# A minibinder against malonate decarboxylase holo-[acyl-carrier-protein] synthase

The surface covered by this binder was a stretch of strands and loops on malonate decarboxylase holo-[acyl-carrier-protein] synthase from Verrucomicrobiota. It offered exposed hydrophobic side chains bordered by arginine, lysine and glutamate. The binder was a helical protein of 66 residues. All structures and binding effects described here were computed, and none was measured.

Target sequence: MTRRTPAPLSVTSVAVARLPRQSSTKSGADVFRRHAFVRLAENAWREATPEGGDIEVLREWLAHGRPLIVRRPCLSDDGLEAYLGLALPGKKRMAFRVPLASVKSIEAPPIWDGKGTHNPGFVFRLYGSRAWGLLTGLLYVTPDSDLDLLVDIDSPAEWESFLSADLRLPDELRVDLEVIFGGDASFSWREYLGPAEDILIKSNRRVWLERKDQLATLFT

Starting binder sequence: MSEKAKRDVRIARHVKKILLNSGEYQPDEELLEIIAEVLHEYLKKNGLAKDEEFDEILKLVREEVG

The predicted pose of the binder on its target:
Amino acid sequence: MTRRTPAPLSVTSVAVARLPRQSSTKSGADVFRRHAFVRLAENAWREATPEGGDIEVLREWLAHGRPLIVRRPCLSDDGLEAYLGLALPGKKRMAFRVPLASVKSIEAPPIWDGKGTHNPGFVFRLYGSRAWGLLTGLLYVTPDSDLDLLVDIDSPAEWESFLSADLRLPDELRVDLEVIFGGDASFSWREYLGPAEDILIKSNRRVWLERKDQLATLFT
Amino acid sequence: MSEKAKRDVRIARHVKKILLNSGEYQPDEELLEIIAEVLHEYLKKNGLAKDEEFDEILKLVREEVG
């Protein structure tokens, strides 16, 4: 279990290291990764800059100990701020920038407990409404909510195992699975299974097109 | 519009459709900037654009895809 004291330095290092080399880390270093949740100091709203968000909503959010999600930095980002968001029930989203010093921790999304399924060798994590529901205690999930899942694949061997796996995912829900590689970059499993030769890769700082037949070279 | 520009716009529109269909993005200026980044990187990878051409590509995306 990770100790609680490394966050100040690693958070600073993570923010500085968000430049083009973030996807190369193999150690699971604390970087602002796509889908990561971020906890702020309770008083961080005082130094937050809204980008379509509401500071009073942020203040109440933090008072309840709720996390934010990493958001893509704008093109003019100078590496000195964290770009974060929150989602309210009812699909309202708010965005903020905060000084890096306001960040207390960066956390992986919650593990999916997989009730009624068994997928040995792979850990799935929640994103979207189900993740927000668990993390906040608020009501996000409806009977029609998708099952939004993430799986982290960190090597060519794991990718080969994943491709050959007989995955057991619920078929009564729409499952939106993203495959994460390099700790930050991801692509849609549904898009991968589709006919296009190029698929869209998304990371915290970059979105780009990659050929399917070159994906194995990206699992480092 | 030139054949080069038509190709570029077609790629940009495809990227826009994928991004909007994900439900993660809104049709705003940030989306256009992302599309322009994707297009610019794609063209550079294929030897069809230079680093210095980002602003020109963003202008095209704003005008034709926005």

At the start, binder residues V15, I18 and L19 of helix 1 and I34, V38 and Y42 of helix 2 covered a hydrophobic patch formed by target L200, V207, W208 and L209. The loop between these helices made backbone hydrogen bonds to target R93. Each step was built on the running best and compared with it.

## Step 1: I34V

The predicted call on I34V was that it did essentially nothing to binding. In helix 2, the binder's isoleucine had rested against target R72 and V207. Valine, one carbon smaller, kept only V207, and binder Y25 also lost its contact with target K202. Neither loss appeared to matter much, and the starting design remained the running best.

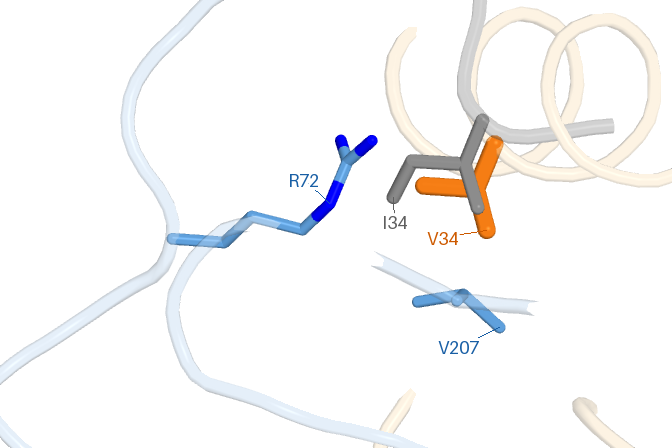
I34V is shown beside target R72 and V207, with the old side chain in gray, the new one in orange and target residues in blue. In every panel, a dashed line is a polar contact in that particular model; the text follows the consensus of the predictions, so the two can differ.

## Step 2: Y25F + I34L + K59E

For Y25F + I34L + K59E, the computed binding verdict was favorable. Binder loop residue 25 gave up its hydroxyl and its contact with target K202, leaving it without a regular partner. Leucine at binder position 34 lay against target R72 and V207, as isoleucine had, while position 59 in helix 3 had no lasting contact with either charge.

The contacts did not explain the gain, and no single change could be credited. All three were carried forward.

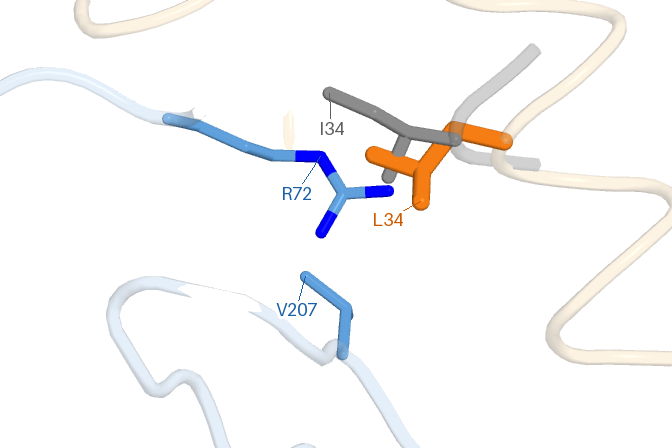
I34L is shown with target R72 and V207.

## Step 3: D28E

The model suggested that D28E left affinity higher than before. This helix 2 position had no stable contact with the target before or after, but the binder settled into a different pose. Binder L19 now reached target K202 and V207, and binder S22 made a backbone hydrogen bond to target R34. Binder E24 lost its salt bridge to target K202 but also escaped the like charge of target E178.

Glutamate generally suits a helix better than aspartate, so the benefit may have come indirectly through the binder's shape. D28E joined the running best.

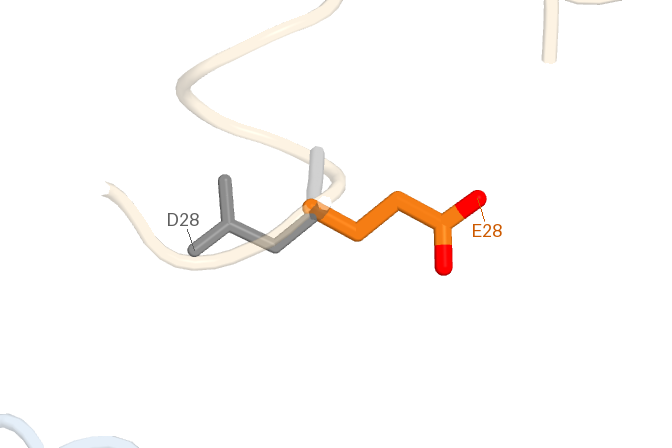
D28E is shown with the old binder laid onto the new pose and no target residue near enough to draw.

## Step 4: I11L

I11L was predicted to reduce binding. Both side chains at this helix 1 position only grazed target L209, so the contacts offered no clear reason. Moving the side chain's branch point may have disturbed packing within the binder. I11 was retained.

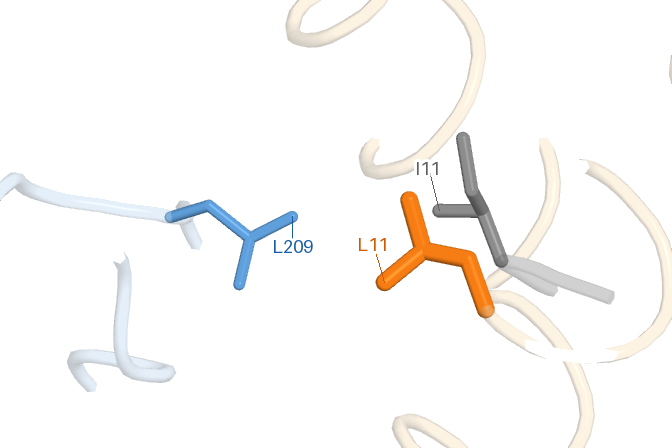
I11L is shown beside target L209.

## Step 5: L19Q

The predicted verdict on L19Q was strongly unfavorable. From helix 1, binder L19 had nestled against target L200, V207 and K202, and with glutamine the binder could no longer be placed reliably. A polar amide among these largely aliphatic side chains would probably shed water without finding good hydrogen bonds in return. The running best kept L19.

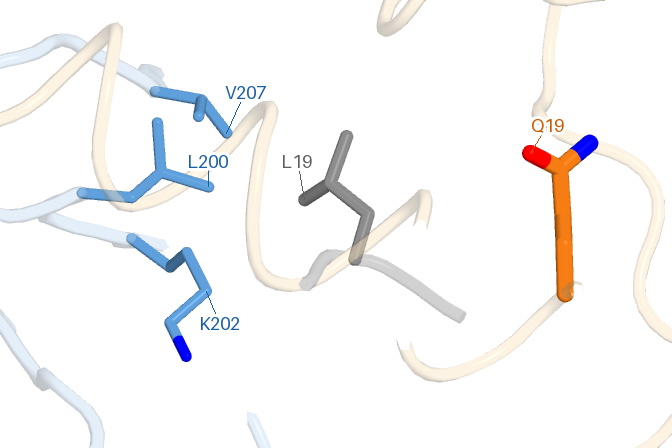
L19Q is shown laid onto the earlier design's pose, with target L200, K202 and V207.

## Step 6: L19F + E30F

The model suggested that L19F + E30F left affinity far lower than before. One change put a rigid ring where binder L19 had fitted against target L200, K202 and V207. The other, in helix 2, removed a glutamate that formed a salt bridge with target R71, although it also lay near the like charge of target E51.

No convincing bound arrangement emerged. Crowding at position 19, the lost salt bridge or both could have been responsible, and neither change was kept.

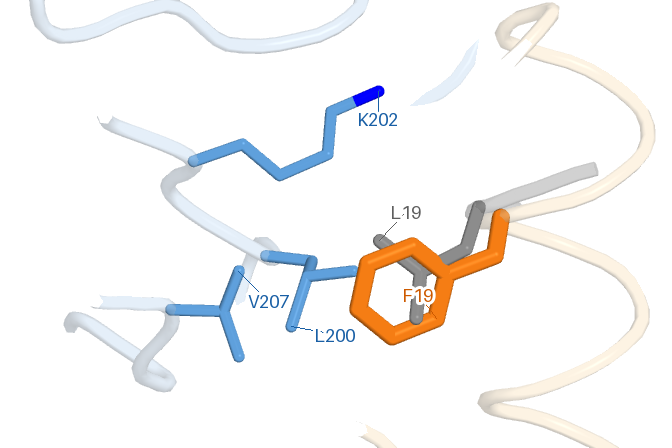
L19F is shown with target L200, K202 and V207.

## Step 7: I18E + E29K

The predicted call on I18E + E29K was enhanced binding. In helix 1, glutamate preserved the isoleucine's contacts with target E191 and L200, while bringing a negative charge close to that of E191. Position 29 in helix 2 had no persistent target contact in either form. Binder S22 lost its backbone hydrogen bond to target R34, and binder K45 its salt bridge to target E210.

These contacts did not account for an improvement, and either change might have outweighed a cost of the other. Both entered the running best.

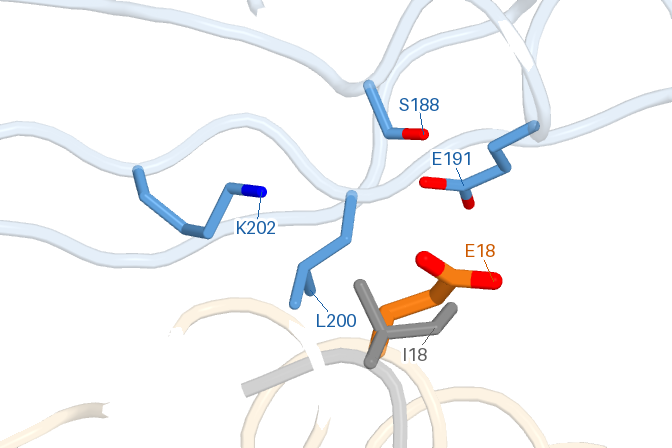
I18E is shown among target S188, E191, L200 and K202.

## Step 8: K45I

For K45I, the modelled binding verdict was strongly unfavorable. Even without its salt bridge, this helix 2 lysine had donated a hydrogen bond to the backbone of target L209. Isoleucine has neither the reach nor a side-chain donor, which may explain why the variant had no dependable placement on the target. K45 stayed.

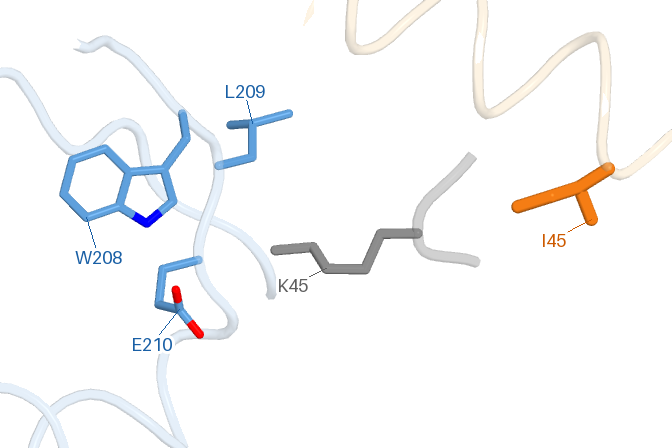
K45I is shown laid onto the earlier design's pose, with target W208, L209 and E210.

## Step 9: R62F

According to the model, R62F left affinity much lower than before. Neither residue at this helix 3 position engaged the target consistently, yet the pose moved and binder V15 came away from target L209. The effect was presumably indirect, perhaps because a hydrophobic ring in place of a charged group altered how the helices sat together. The change was dropped.

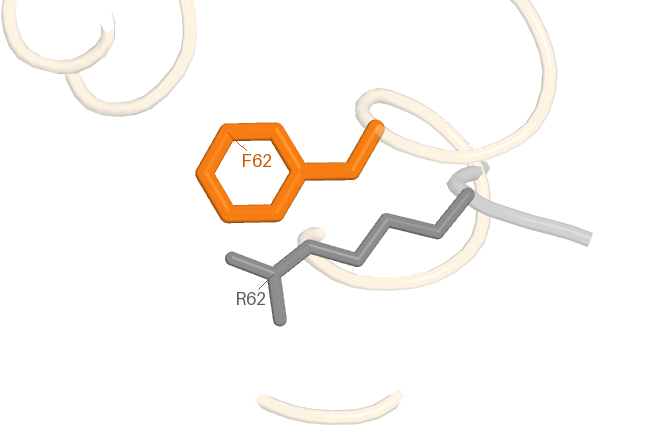
R62F is shown with the old binder laid onto the new pose and no target residue close enough to draw.

## Step 10: F25Y

F25Y was predicted to make little difference to binding. By this stage, binder loop residue F25 lay against target I69, R71, G85, L86 and R93. Tyrosine kept those neighbors, added target A87 and W132, and formed a hydrogen bond to W132. Binder Q26 also met target R72.

A hydroxyl must give up water to enter an interface, and the new bond may merely have repaid that cost. The running best kept F25.

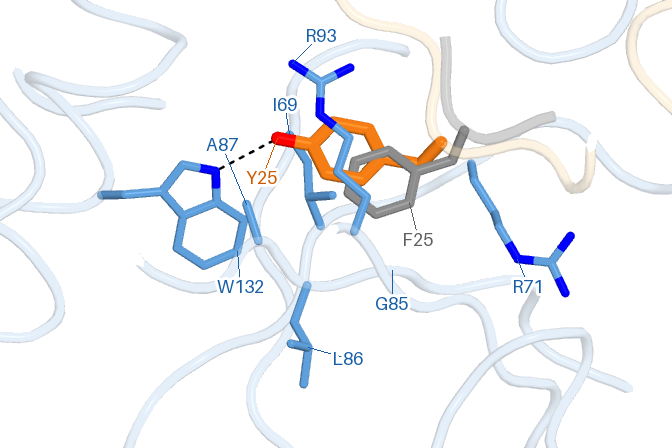
F25Y is shown with target I69, R71, G85, L86, A87, R93 and W132.

## Step 11: K45W

The computed verdict on K45W was strongly unfavorable. The change removed the helix 2 amine that bonded to the backbone of target L209, and the binder's position became uncertain. With isoleucine and tryptophan both faring badly, the site seemed to prefer a flexible, positively charged side chain to hydrophobic bulk. K45 was retained.

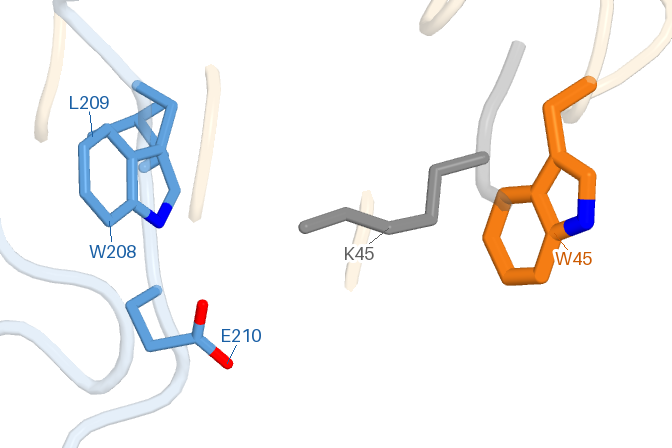
K45W is shown laid onto the earlier design's pose, beside target W208, L209 and E210.

## Step 12: F25I

The model suggested that F25I left affinity higher than before. In the binder's loop, isoleucine gave up the ring's contacts with target I69 and R71, kept G85, L86 and R93, and reached A95. A backbone hydrogen bond to target R93 passed from binder G23 to binder L20. Binder P27 met target E51 and binder K45 regained its salt bridge with target E210, although binder V15 lost target L209.

A compact, branched side chain may have let the loop seat better than either aromatic ring did. F25I was carried forward.

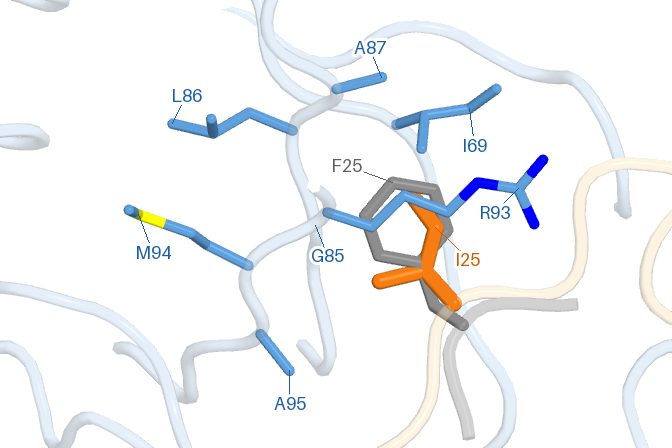
F25I is shown with target I69, G85, L86, A87, R93, M94 and A95.

## Step 13: S22Y

The predicted call on S22Y was sharply reduced binding. This helix 1 serine had formed hydrogen bonds to target R34 and E178 while touching K202. Tyrosine lay against target E178, S188 and K202 and bonded to S188 instead. The pose shifted, restoring binder V15 to target L209 but breaking the bond from binder L20 to target R93 and parting binder P27 from target E51.

The ring was probably too large for the polar niche that serine had occupied. S22 stayed.

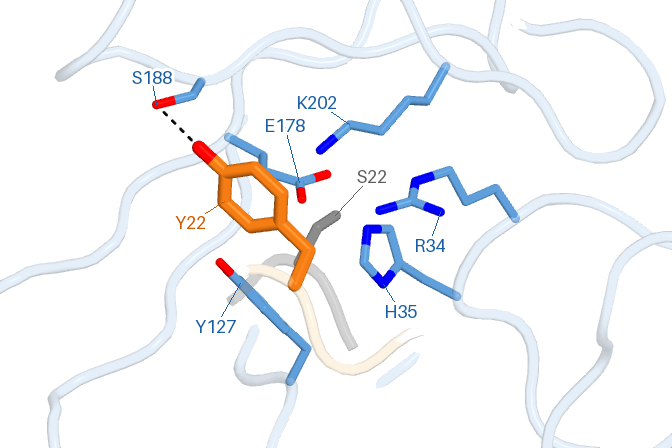
S22Y is shown among target R34, H35, Y127, E178, S188 and K202.

## Step 14: H14F + P27H

For H14F + P27H, the predicted binding verdict was strongly unfavorable. In helix 1, H14 had touched target E191 and formed a hydrogen bond to it, whereas phenylalanine leaned on target L209. In the binder's loop, histidine kept the proline's contact with target E51 and added a hydrogen bond to its backbone. Binder L20 and S22 lost their hydrogen bonds to target R93 and R34, respectively, and binder I25 left target L86.

Losing the bond to target E191 or the stiffness of proline could each have contributed. Both changes were discarded.

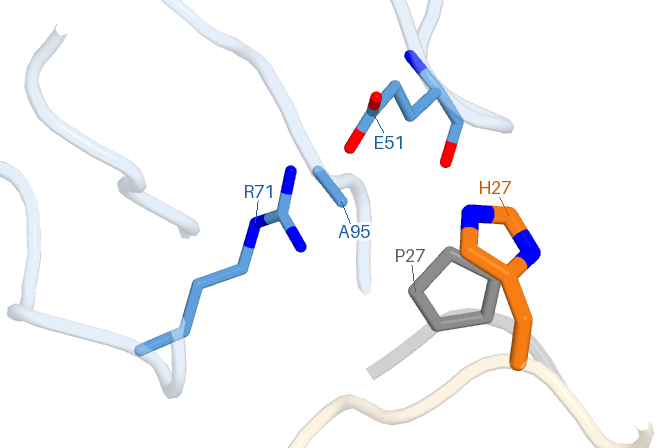
P27H is shown with target E51, R71 and A95.

## Step 15: P27M + E30D + Y42V

The model indicated that P27M + E30D + Y42V left affinity far lower than before. Binder P27 in the loop had touched target E51, and binder E30 in helix 2 had lain near the same acid. Further along that helix, Y42 had covered target D198 and L209 and formed a hydrogen bond to D198.

The variant gave no trustworthy complex. Valine was probably too short to replace tyrosine, and methionine may have loosened the loop, but the three effects could not be separated. The running best was unchanged.

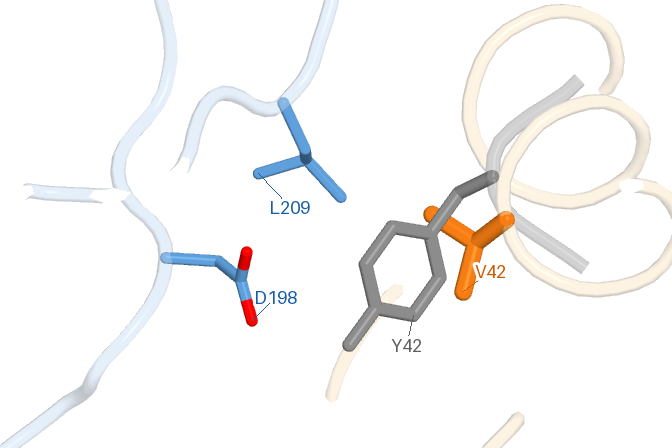
Y42V is shown laid onto the earlier design's pose, with target D198 and L209.

## Step 16: E18Q

E18Q was predicted to leave binding about where it was. At this helix 1 position, glutamine kept the contacts with target E191 and L200 and removed the pairing of like charges with E191. That repulsion had apparently cost little, perhaps because water screened it. E18 remained.

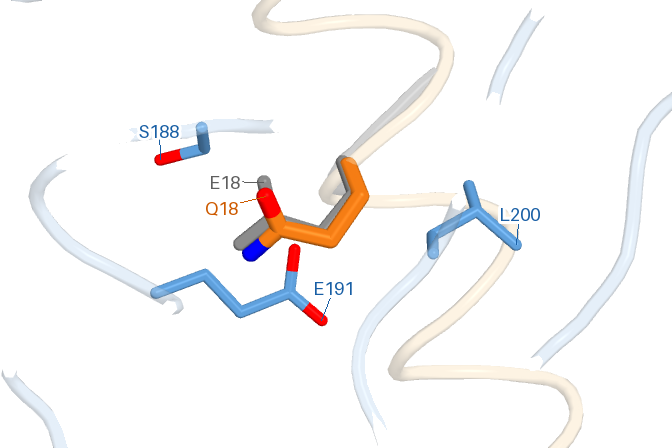
E18Q is shown with target S188, E191 and L200.

## The resulting design

The best design overall came from step 12. Relative to the start it carried I18E + Y25I + D28E + E29K + I34L + K59E, and it was predicted to bind far better, with a confidently modelled interface.

Final binder sequence: MSEKAKRDVRIARHVKKELLNSGEIQPEKELLELIAEVLHEYLKKNGLAKDEEFDEILELVREEVG

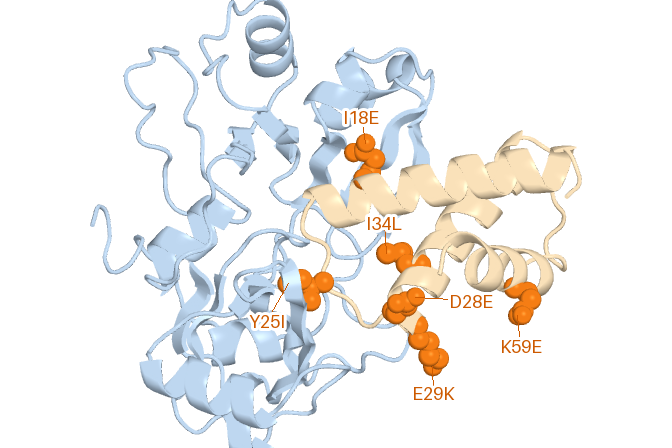
The whole final complex is shown with the target in pale blue, the binder in pale orange and the side chains that differ from the start as orange spheres.

## What this target wanted from a binder

The predictions favored hydrophobic cover over target L200, V207, W208 and L209, supplied by binder V15, L19, L34, V38 and Y42. The clearest evidence was for leucine at position 19, where a polar amide was very costly. Position 34 accepted valine in place of isoleucine, and nearby position 18 took glutamate or glutamine about equally well. In the binder's loop, isoleucine at position 25 was preferred to an aromatic ring against target G85, L86, R93 and A95.

Around these contacts, the predictions favored well-matched polar groups: a small serine at binder position 22 for target R34 and E178, and a lysine at binder position 45 for target E210 or the neighboring backbone. Binder H14 and Y42 bonded to target E191 and D198, respectively, and binder P27 met target E51, although these binder residues were only ever changed in combinations.

The changes to avoid, by these predictions, were glutamine at binder position 19, a bulky ring at 22 and hydrophobic replacements at 45. Binder I11 and R62 were also better kept than changed to leucine and phenylalanine, despite having little or no direct contact with the target.